# Mutating a Minibinder Against a Pseudoxanthomonas Pyrophosphokinase

A tryptophan on a helix, with arginines in the same site, gives this target patch its character: a large aromatic surface in positively charged surroundings. The target is 2-amino-4-hydroxy-6-hydroxymethyldihydropteridine diphosphokinase from Pseudoxanthomonas, an enzyme of folate biosynthesis. The binder is an 80-residue helical minibinder.

Target sequence: MSTETYRYILLLGSASSPVAEAGESRREQQLRRARDLLKQRGKVLARSGVVHADSVVPGDGDRYVNQALLFASSLPREAFGAWLKTLEQRLGRGEGEGACAIDIDLVGECDAQGRMLWENAGKLEHALFRELVGRVVRR

Starting design: KFNFNLKSLKKPSKDLIDLIEVMIDALEVFGKDGKSPLSKEEKKLLKDIFKIVLKASKKLKNKEERKLFGAFVKAFYKAL

Modelled complex:
Amino acid sequence: MSTETYRYILLLGSASSPVAEAGESRREQQLRRARDLLKQRGKVLARSGVVHADSVVPGDGDRYVNQALLFASSLPREAFGAWLKTLEQRLGRGEGEGACAIDIDLVGECDAQGRMLWENAGKLEHALFRELVGRVVRR
Amino acid sequence: KFNFNLKSLKKPSKDLIDLIEVMIDALEVFGKDGKSPLSKEEKKLLKDIFKIVLKASKKLKNKEERKLFGAFVKAFYKAL
């Protein structure tokens, strides 16, 4: 019995220190690199626009870009999560050259009608993140 | 090696192939041609990934695939 295609909701984030002055293009390049790596083992079904935001941590001057993805994968949740950790490590190993932090958060899964099967509420505390996720789930 | 087990693997399931590929991707990311030694933090992360993949392999329907993949992961785990 072959594995179904799972529909995961991902929240991408990239940040850079104000001291590093790693320009908007570097953060967006990291998002692009993350999407390219993701496509090696699945398909981006939908993406939100990229949103620029300040850190949610008071006093943190880092600049952020965020994007939500609806992503199709044949990997079940546990293996998919393990795979995402390898992608984050790969993207972070290049940080010594104009470093931009990258997060690839698995925040939920939906069915083909866009109904949430489960969600990681802790990752969706902020309204911006809930809004980005909503943009990709209702397509 | 075991001939019976080799015959069990001539047509591996997609689920097994997916798990093997996740493990290979992790090895490539951390292994870097073997030229760079892994930090203690990197070794721990890689071991955690292997534990997760091993746990996921318990959902494989084929008993021989579960057995062989488990031995495969444990061999790499012990090599770290």

The tryptophan is W83, and the arginines are R41, R90 and R93. Around them lie small or greasy residues (L75, A79, A82), an acid (E78), a lysine (K85) and polar T86 and Q89. All structures and outcomes here are computed; no experiment has tested any of them.

Each variant carries one mutation and is compared with the template, the best design so far. A mutation joins the template only if it is predicted to do better. The starting design is the first template, and modelling finds no dependable placement for it on the target.

## V29W, helix 2

V29 sits late in the binder's helix 2. Without a trustworthy placement, no contact can be assigned to it. The mutation swaps a modest greasy side chain for a large aromatic one.

The predicted binding call for V29W is weakened relative to the template, which stays as it was. W29 has no reliable contacts either, so the contacts cannot explain the drop.

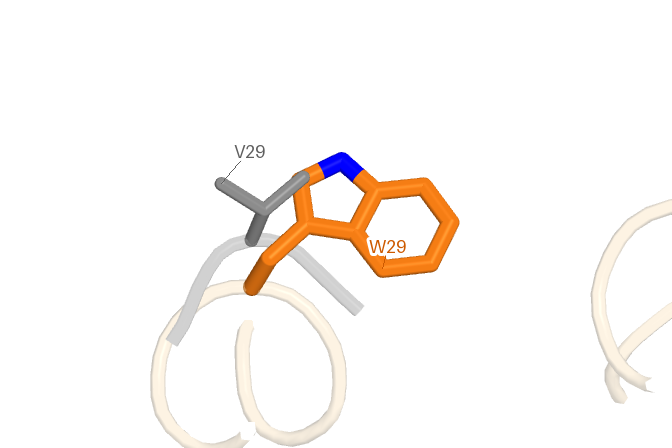
Close-up of V29W, with the old binder laid onto the new pose, the old side chain in gray and the new one in orange; no target residue (blue elsewhere) is close enough to be drawn. Only one of the repeated predictions is pictured each time, with dashes for its possible hydrogen bonds; the description keeps to bonds found in a majority of the models.

## D25E, helix 2

D25 lies one helical turn before V29, and its contacts are equally undefined in the template. The mutation keeps the negative charge and lengthens the side chain.

In the model, D25E appears to improve binding to the target, and E25 enters the template. E25 now forms a salt bridge with target R41 and R90 and a hydrogen bond to W83. The likely reason is that the longer acid reaches these partners better.

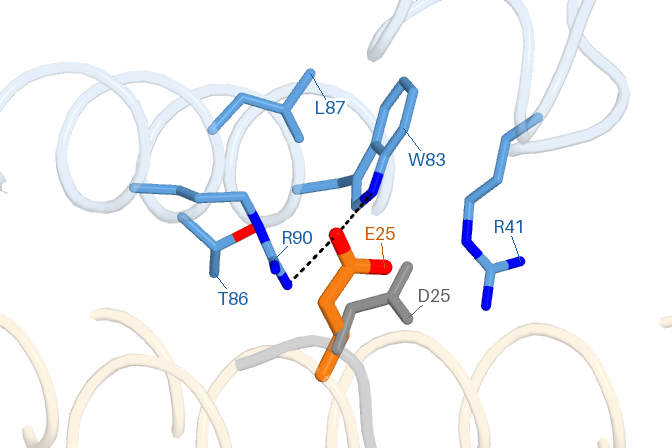
Close-up of D25E with target residues R41, W83, T86, L87 and R90.

## K32D, loop after helix 2

Binder K32 rests against target R93, placing two positive charges near each other. The mutation reverses the binder's charge.

In this binder, K32D is predicted to reduce binding, so K32 stays. Simple charge logic would favor an acid beside R93, yet the variant loses its dependable placement. The contacts do not show why.

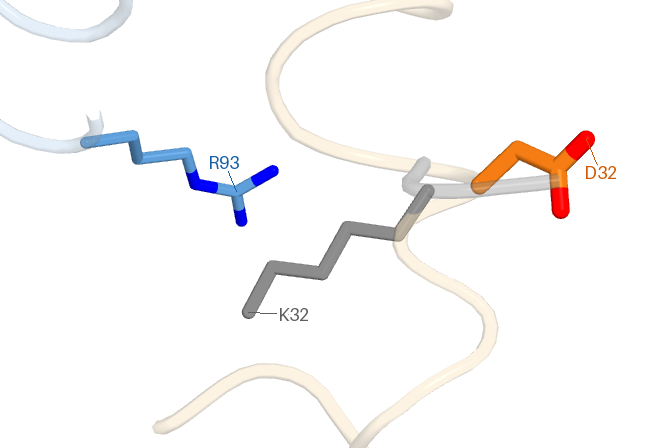
Close-up of K32D with target residue R93.

## D15R, helix 2

D15, near the start of helix 2, has no lasting contact with the target. The mutation replaces a short acid with a long, positively charged side chain.

The D15R variant is predicted to associate less readily than the template, which keeps D15. No reliable placement emerges for R15. Added positive charge may suit this arginine-bearing site poorly, but no contact confirms that.

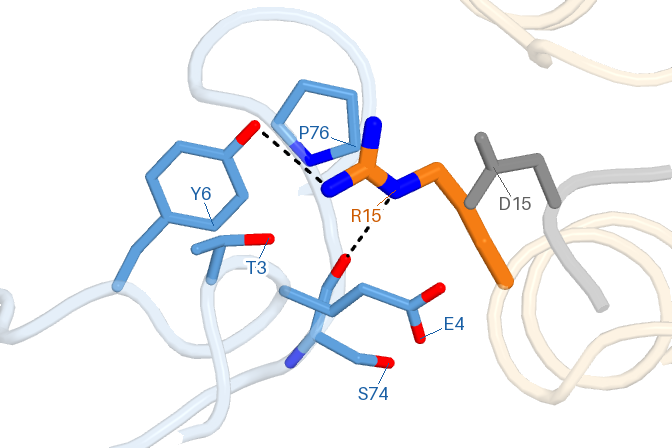
Close-up of D15R with target residues T3, E4, Y6, S74 and P76.

## D18L, helix 2

Binder D18 lies against target L75. The mutation removes a charge and offers a greasy side chain to a greasy neighbor.

Binding after D18L is predicted to be worse than that of the template, and D18 is retained. The expected leucine-to-leucine contact cannot be confirmed, because the variant has no trustworthy pose. The contacts leave the loss unexplained.

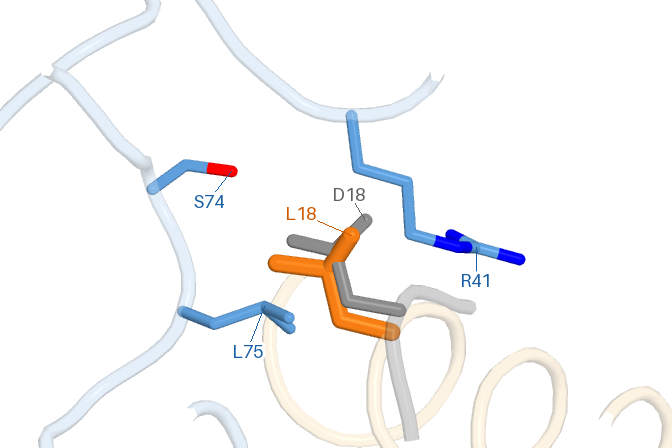
Close-up of D18L with target residues R41, S74 and L75.

## V53L, helix 3

V53 is on helix 3, where it only grazes target A82. The mutation adds a little length while keeping the side chain greasy.

Owing to V53L, the complex is predicted to strengthen by a large margin, and L53 joins E25 in the template. L53 now sits firmly against A82. The larger greasy side chain probably covers this small residue better.

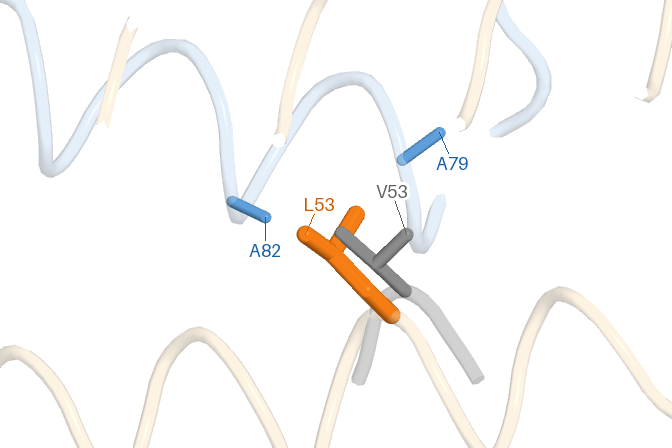
Close-up of V53L with target residues A79 and A82.

## D33A, loop after helix 2

D33 follows K32 in the loop and makes no stable target contact. The mutation trims it to a small, uncharged side chain.

The predicted call for D33A is weakened binding relative to the template, so D33 remains. A33 has no stable contact either. Whatever causes the drop, it is not visible at the interface.

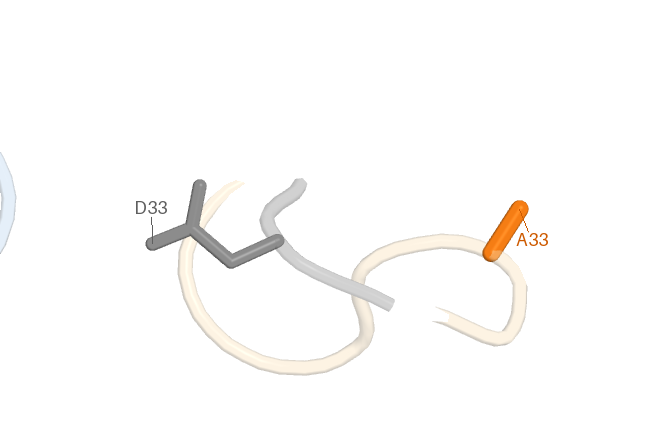
Close-up of D33A, with the old binder laid onto the new pose; no target residue is close enough to be drawn.

## L19F, helix 2

L19 makes only marginal contact with target A79. The mutation exchanges it for a bulkier aromatic side chain.

L19F appears, in the model, to impair binding to the target, and L19 is kept. Yet F19 gains contact with P76 and A79, while binder L53 also meets A79 and A56 meets E78. More contact does not bring a better prediction here, and the contacts do not say why.

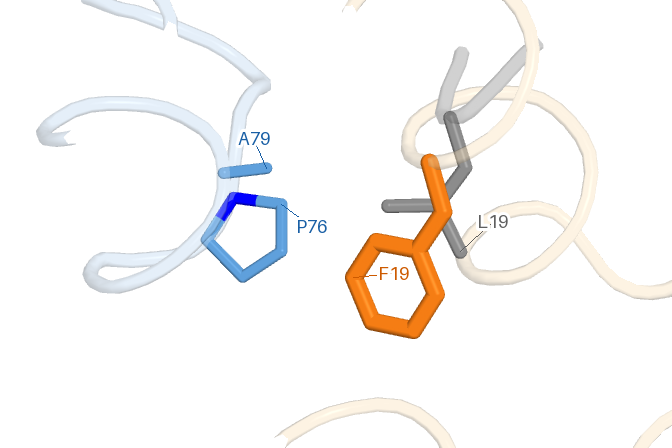
Close-up of L19F with target residues P76 and A79.

## K59Y, loop after helix 3

Binder K59 forms a salt bridge with target E78. The mutation replaces its positive charge with a neutral aromatic side chain.

In this binder, K59Y is predicted to reduce binding greatly, and K59 stays in the template. The variant has no dependable pose. Tyrosine cannot replace the lysine's charge opposite E78, which plausibly accounts for much of the loss.

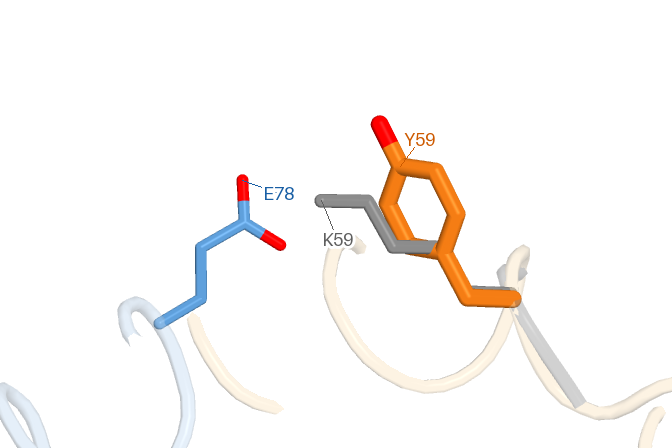
Close-up of K59Y, with the variant laid onto the earlier design's pose, and target residue E78.

## I49Q, helix 3

Binder I49 lies against target K85. The mutation trades a greasy side chain for a polar one.

The I49Q variant is predicted to associate less readily than the template, which retains I49. Q49 makes a hydrogen bond to the backbone of A82, and binder F30 gains contact with T86. However, I49 and I52 no longer cover K85, and E42 loses its hydrogen bond to Q89. The new polar contact probably does not repay those losses.

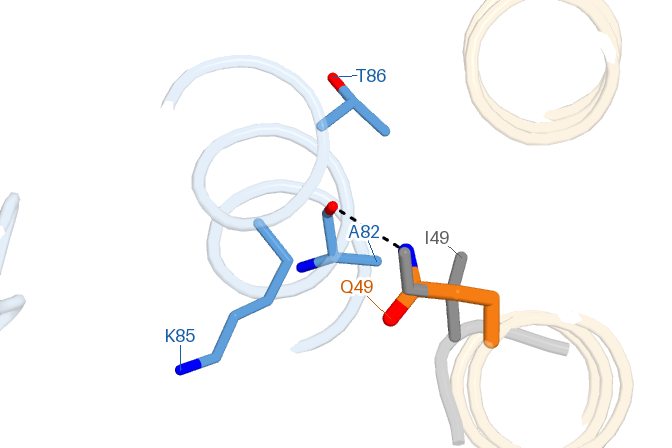
Close-up of I49Q with target residues A82, K85 and T86.

## K14L, helix 2

K14, at the start of helix 2, lightly touches target S74. The mutation removes its charge and makes it greasy.

Binding after K14L is predicted to be far worse than that of the template, so K14 is kept. No reliable placement remains. Leucine's side chain offers nothing polar to a serine, which may contribute, though so faint a contact hardly explains so large a drop.

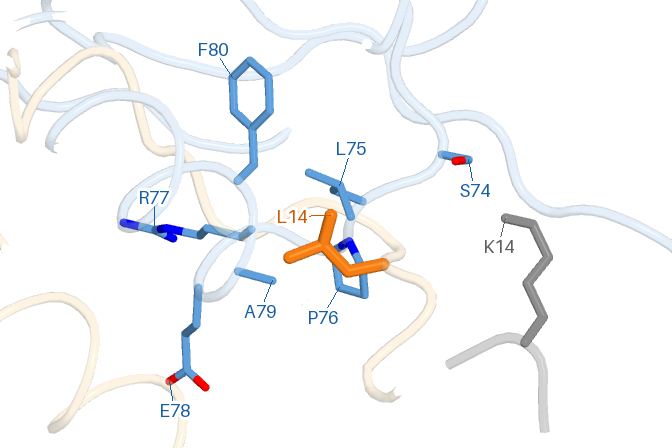
Close-up of K14L, with the variant laid onto the earlier design's pose, and target residues S74, L75, P76, R77, E78, A79 and F80.

## E21M, helix 2

Binder E21 forms a salt bridge with target R41. The mutation substitutes a neutral, flexible side chain.

Owing to E21M, the complex is predicted to weaken, and E21 stays. M21 has only slight contact with R41, and the salt bridge between binder E25 and target R90 also disappears. Losing the negative charge opposite R41 is the likely cause.

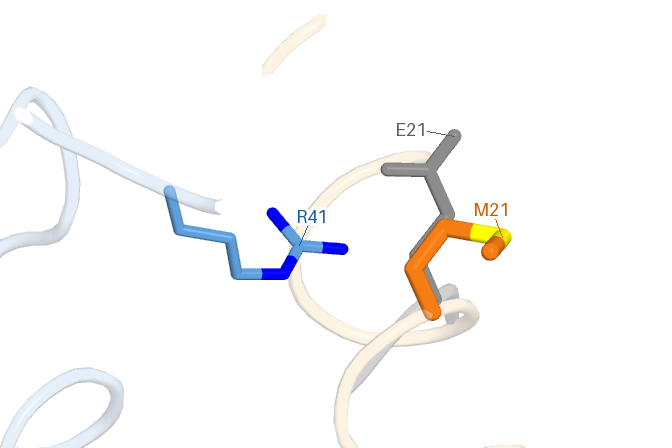
Close-up of E21M with target residue R41.

## L53H, helix 3

This mutation returns to position 53, where the template's L53 covers target A82. It tries a polar aromatic ring in place of the greasy side chain.

The predicted binding call for L53H is essentially unchanged relative to the template, and L53 is retained. The pose shifts, and H53 makes only light contact with A79 and A82. D18 gives up L75 for a hydrogen bond to S74, while V22 reaches R41 and E25 reaches T86. E42 loses its hydrogen bond to Q89, and I49 leaves K85. These gains and losses may roughly balance.

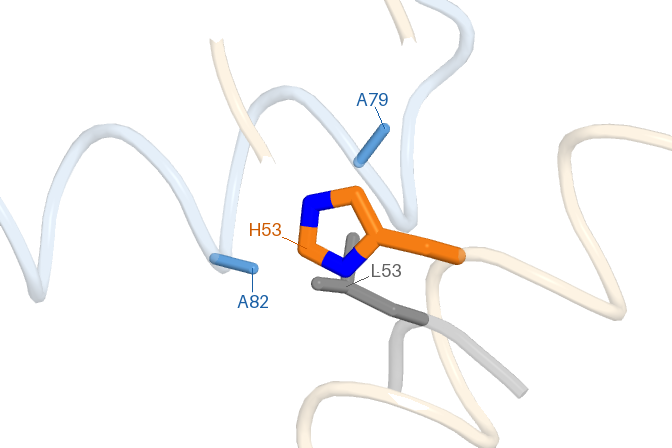
Close-up of L53H with target residues A79 and A82.

## A26M, helix 2

A26 makes only a faint contact with target T86. The mutation gives this small residue a long side chain.

A26M appears, in the model, to impair binding to the target, so A26 stays. M26 does rest against T86, but the extra contact brings no predicted benefit. The added bulk may be hard to accommodate.

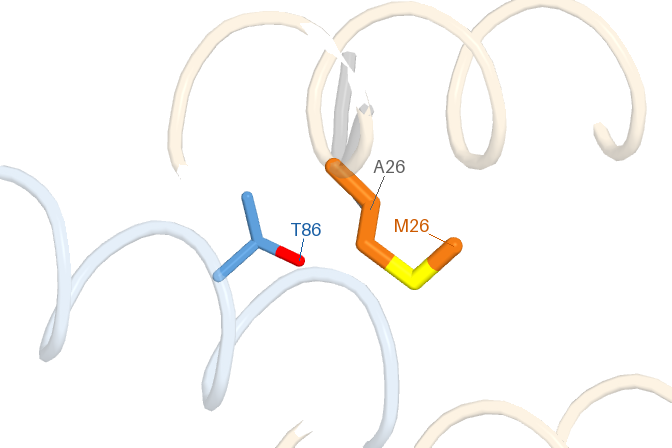
Close-up of A26M with target residue T86.

## E42P, helix 3

Binder E42, at the start of helix 3, has a hydrogen bond to target Q89 and a salt bridge with R93. The mutation removes its charge and introduces a rigid residue.

In this binder, E42P is predicted to reduce binding sharply, and E42 is kept. P42 makes no stable contact. I52 loses A82 and K85, and L53 loses A82, although F30 gains T86. The missing negative charge near R93 is a likely contributor.

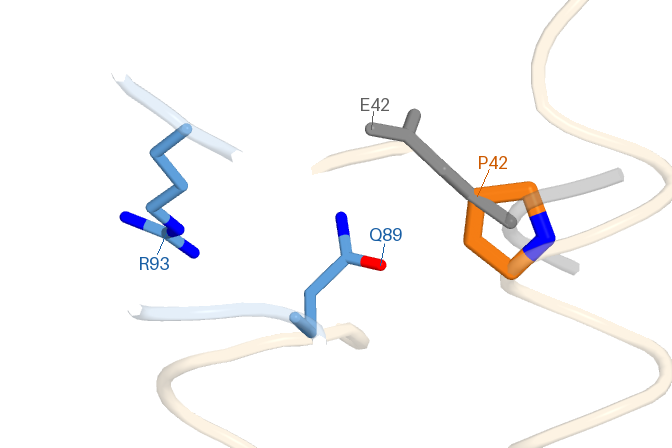
Close-up of E42P with target residues Q89 and R93.

## E42R, helix 3

The same E42, with its links to target Q89 and R93, now becomes an arginine. The charge is reversed rather than removed.

The E42R variant is predicted to associate far less readily than the template, which again keeps E42. R42 only brushes Q89. Elsewhere, D18 gains a salt bridge with R41 and a hydrogen bond to S74, and F30 gains T86. These do not rescue the prediction, probably because the acid facing R93 is gone.

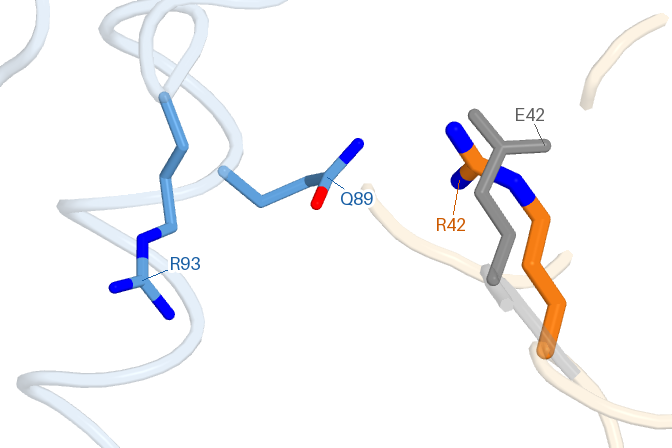
Close-up of E42R with target residues Q89 and R93.

## A26I, helix 2

Position 26 is tested again, where A26 slightly touches target T86. This time the replacement is a branched, greasy side chain.

Binding after A26I is predicted to be much worse than that of the template, and A26 remains. The variant has no trustworthy pose. As with methionine, extra bulk at this position is a plausible problem.

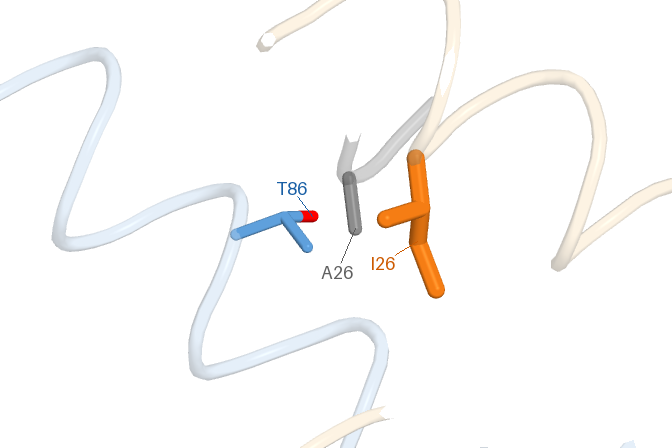
Close-up of A26I with target residue T86.

## F72Y, helix 4

F72 lies on helix 4 and has no lasting contact with the target. The mutation adds a hydroxyl group to the ring.

Despite F72Y, the complex is predicted to stay about as strong as before, and the template keeps F72. Y72 has no lasting contact either, consistent with a position that matters little to the interface.

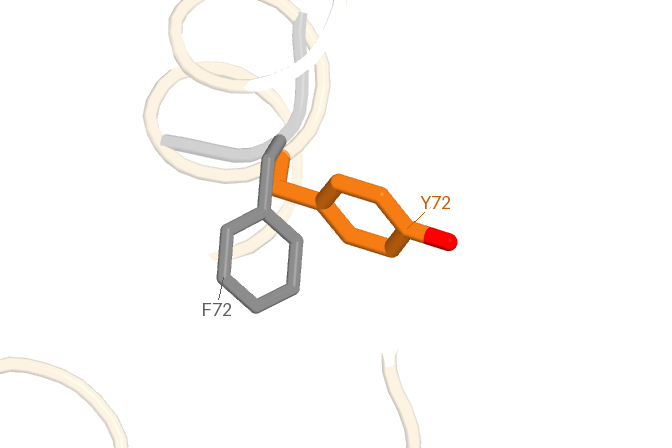
Close-up of F72Y; no target residue is close enough to be drawn.

## I52L, helix 3

Binder I52 touches target E78, A82 and K85. The mutation keeps the size and greasy character but changes the side chain's shape.

The predicted binding call for I52L is improved relative to the template, and L52 is carried forward. L52 meets the same three residues. Elsewhere, E25 and V29 gain contact with T86, and A56 with E78. The new shape may let the surrounding interface settle better.

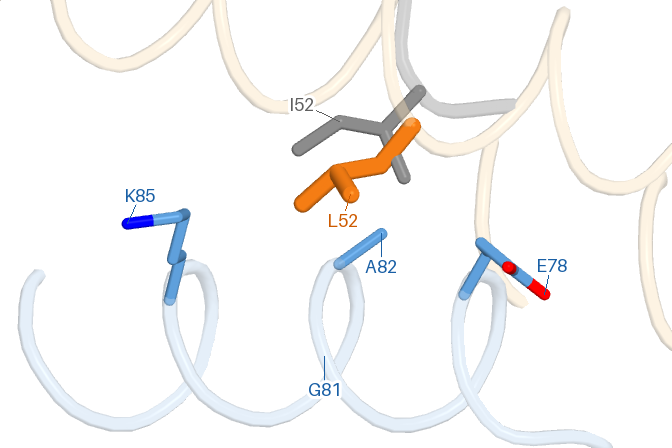
Close-up of I52L with target residues E78, G81, A82 and K85.

## The best design

The overall best design carries D25E, V53L and I52L. It is predicted to bind far better than the starting design, with a confidently modelled interface.

Final design: KFNFNLKSLKKPSKDLIDLIEVMIEALEVFGKDGKSPLSKEEKKLLKDIFKLLLKASKKLKNKEERKLFGAFVKAFYKAL

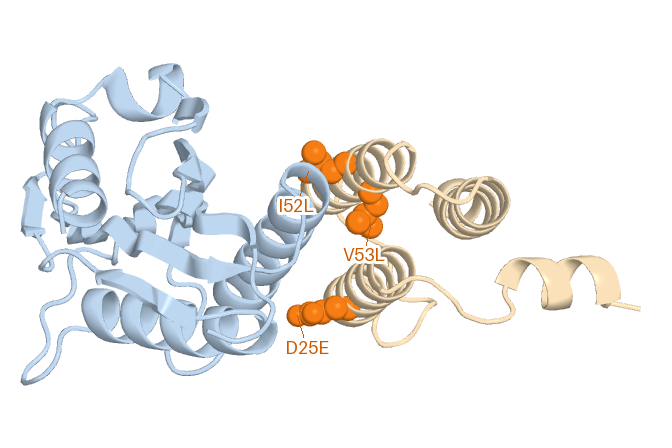
The whole final complex, with the target in pale blue, the binder in pale orange, and the side chains that differ from the start as orange spheres.

## What this target wants from a binder

The predictions favor acids facing the target's arginines. E21 pairs with R41, E25 with R41 and W83, and E42 with Q89 and R93. Position 42 has the strongest support, since both replacements are predicted to be greatly harmful. At position 25, glutamate is favored over aspartate. An acid is not welcome everywhere, however: K32D is predicted to hurt despite the nearby R93.

They also favor a positive charge at position 59, opposite the target's E78. K14 is worth keeping too, and in the final model it forms a hydrogen bond to S74.

Helix 3 supplies the greasy center. I49 covers K85, L52 spans E78, A82 and K85, and L53 covers A82. Leucine is favored over valine at 53 and over isoleucine at 52. Histidine at 53 is predicted to match leucine through a shifted pose, so that position is not strictly greasy.

On helix 2, position 26 should stay small, and L19 is favored over phenylalanine even though the larger ring gains contacts. D15, D18, V29 and D33 are also best left alone, although the contacts do not explain why. F72 appears free to become tyrosine.

What to avoid, then, is removing the charges opposite R41, E78 and R93, adding bulk at position 26, or judging a mutation by its new contacts alone.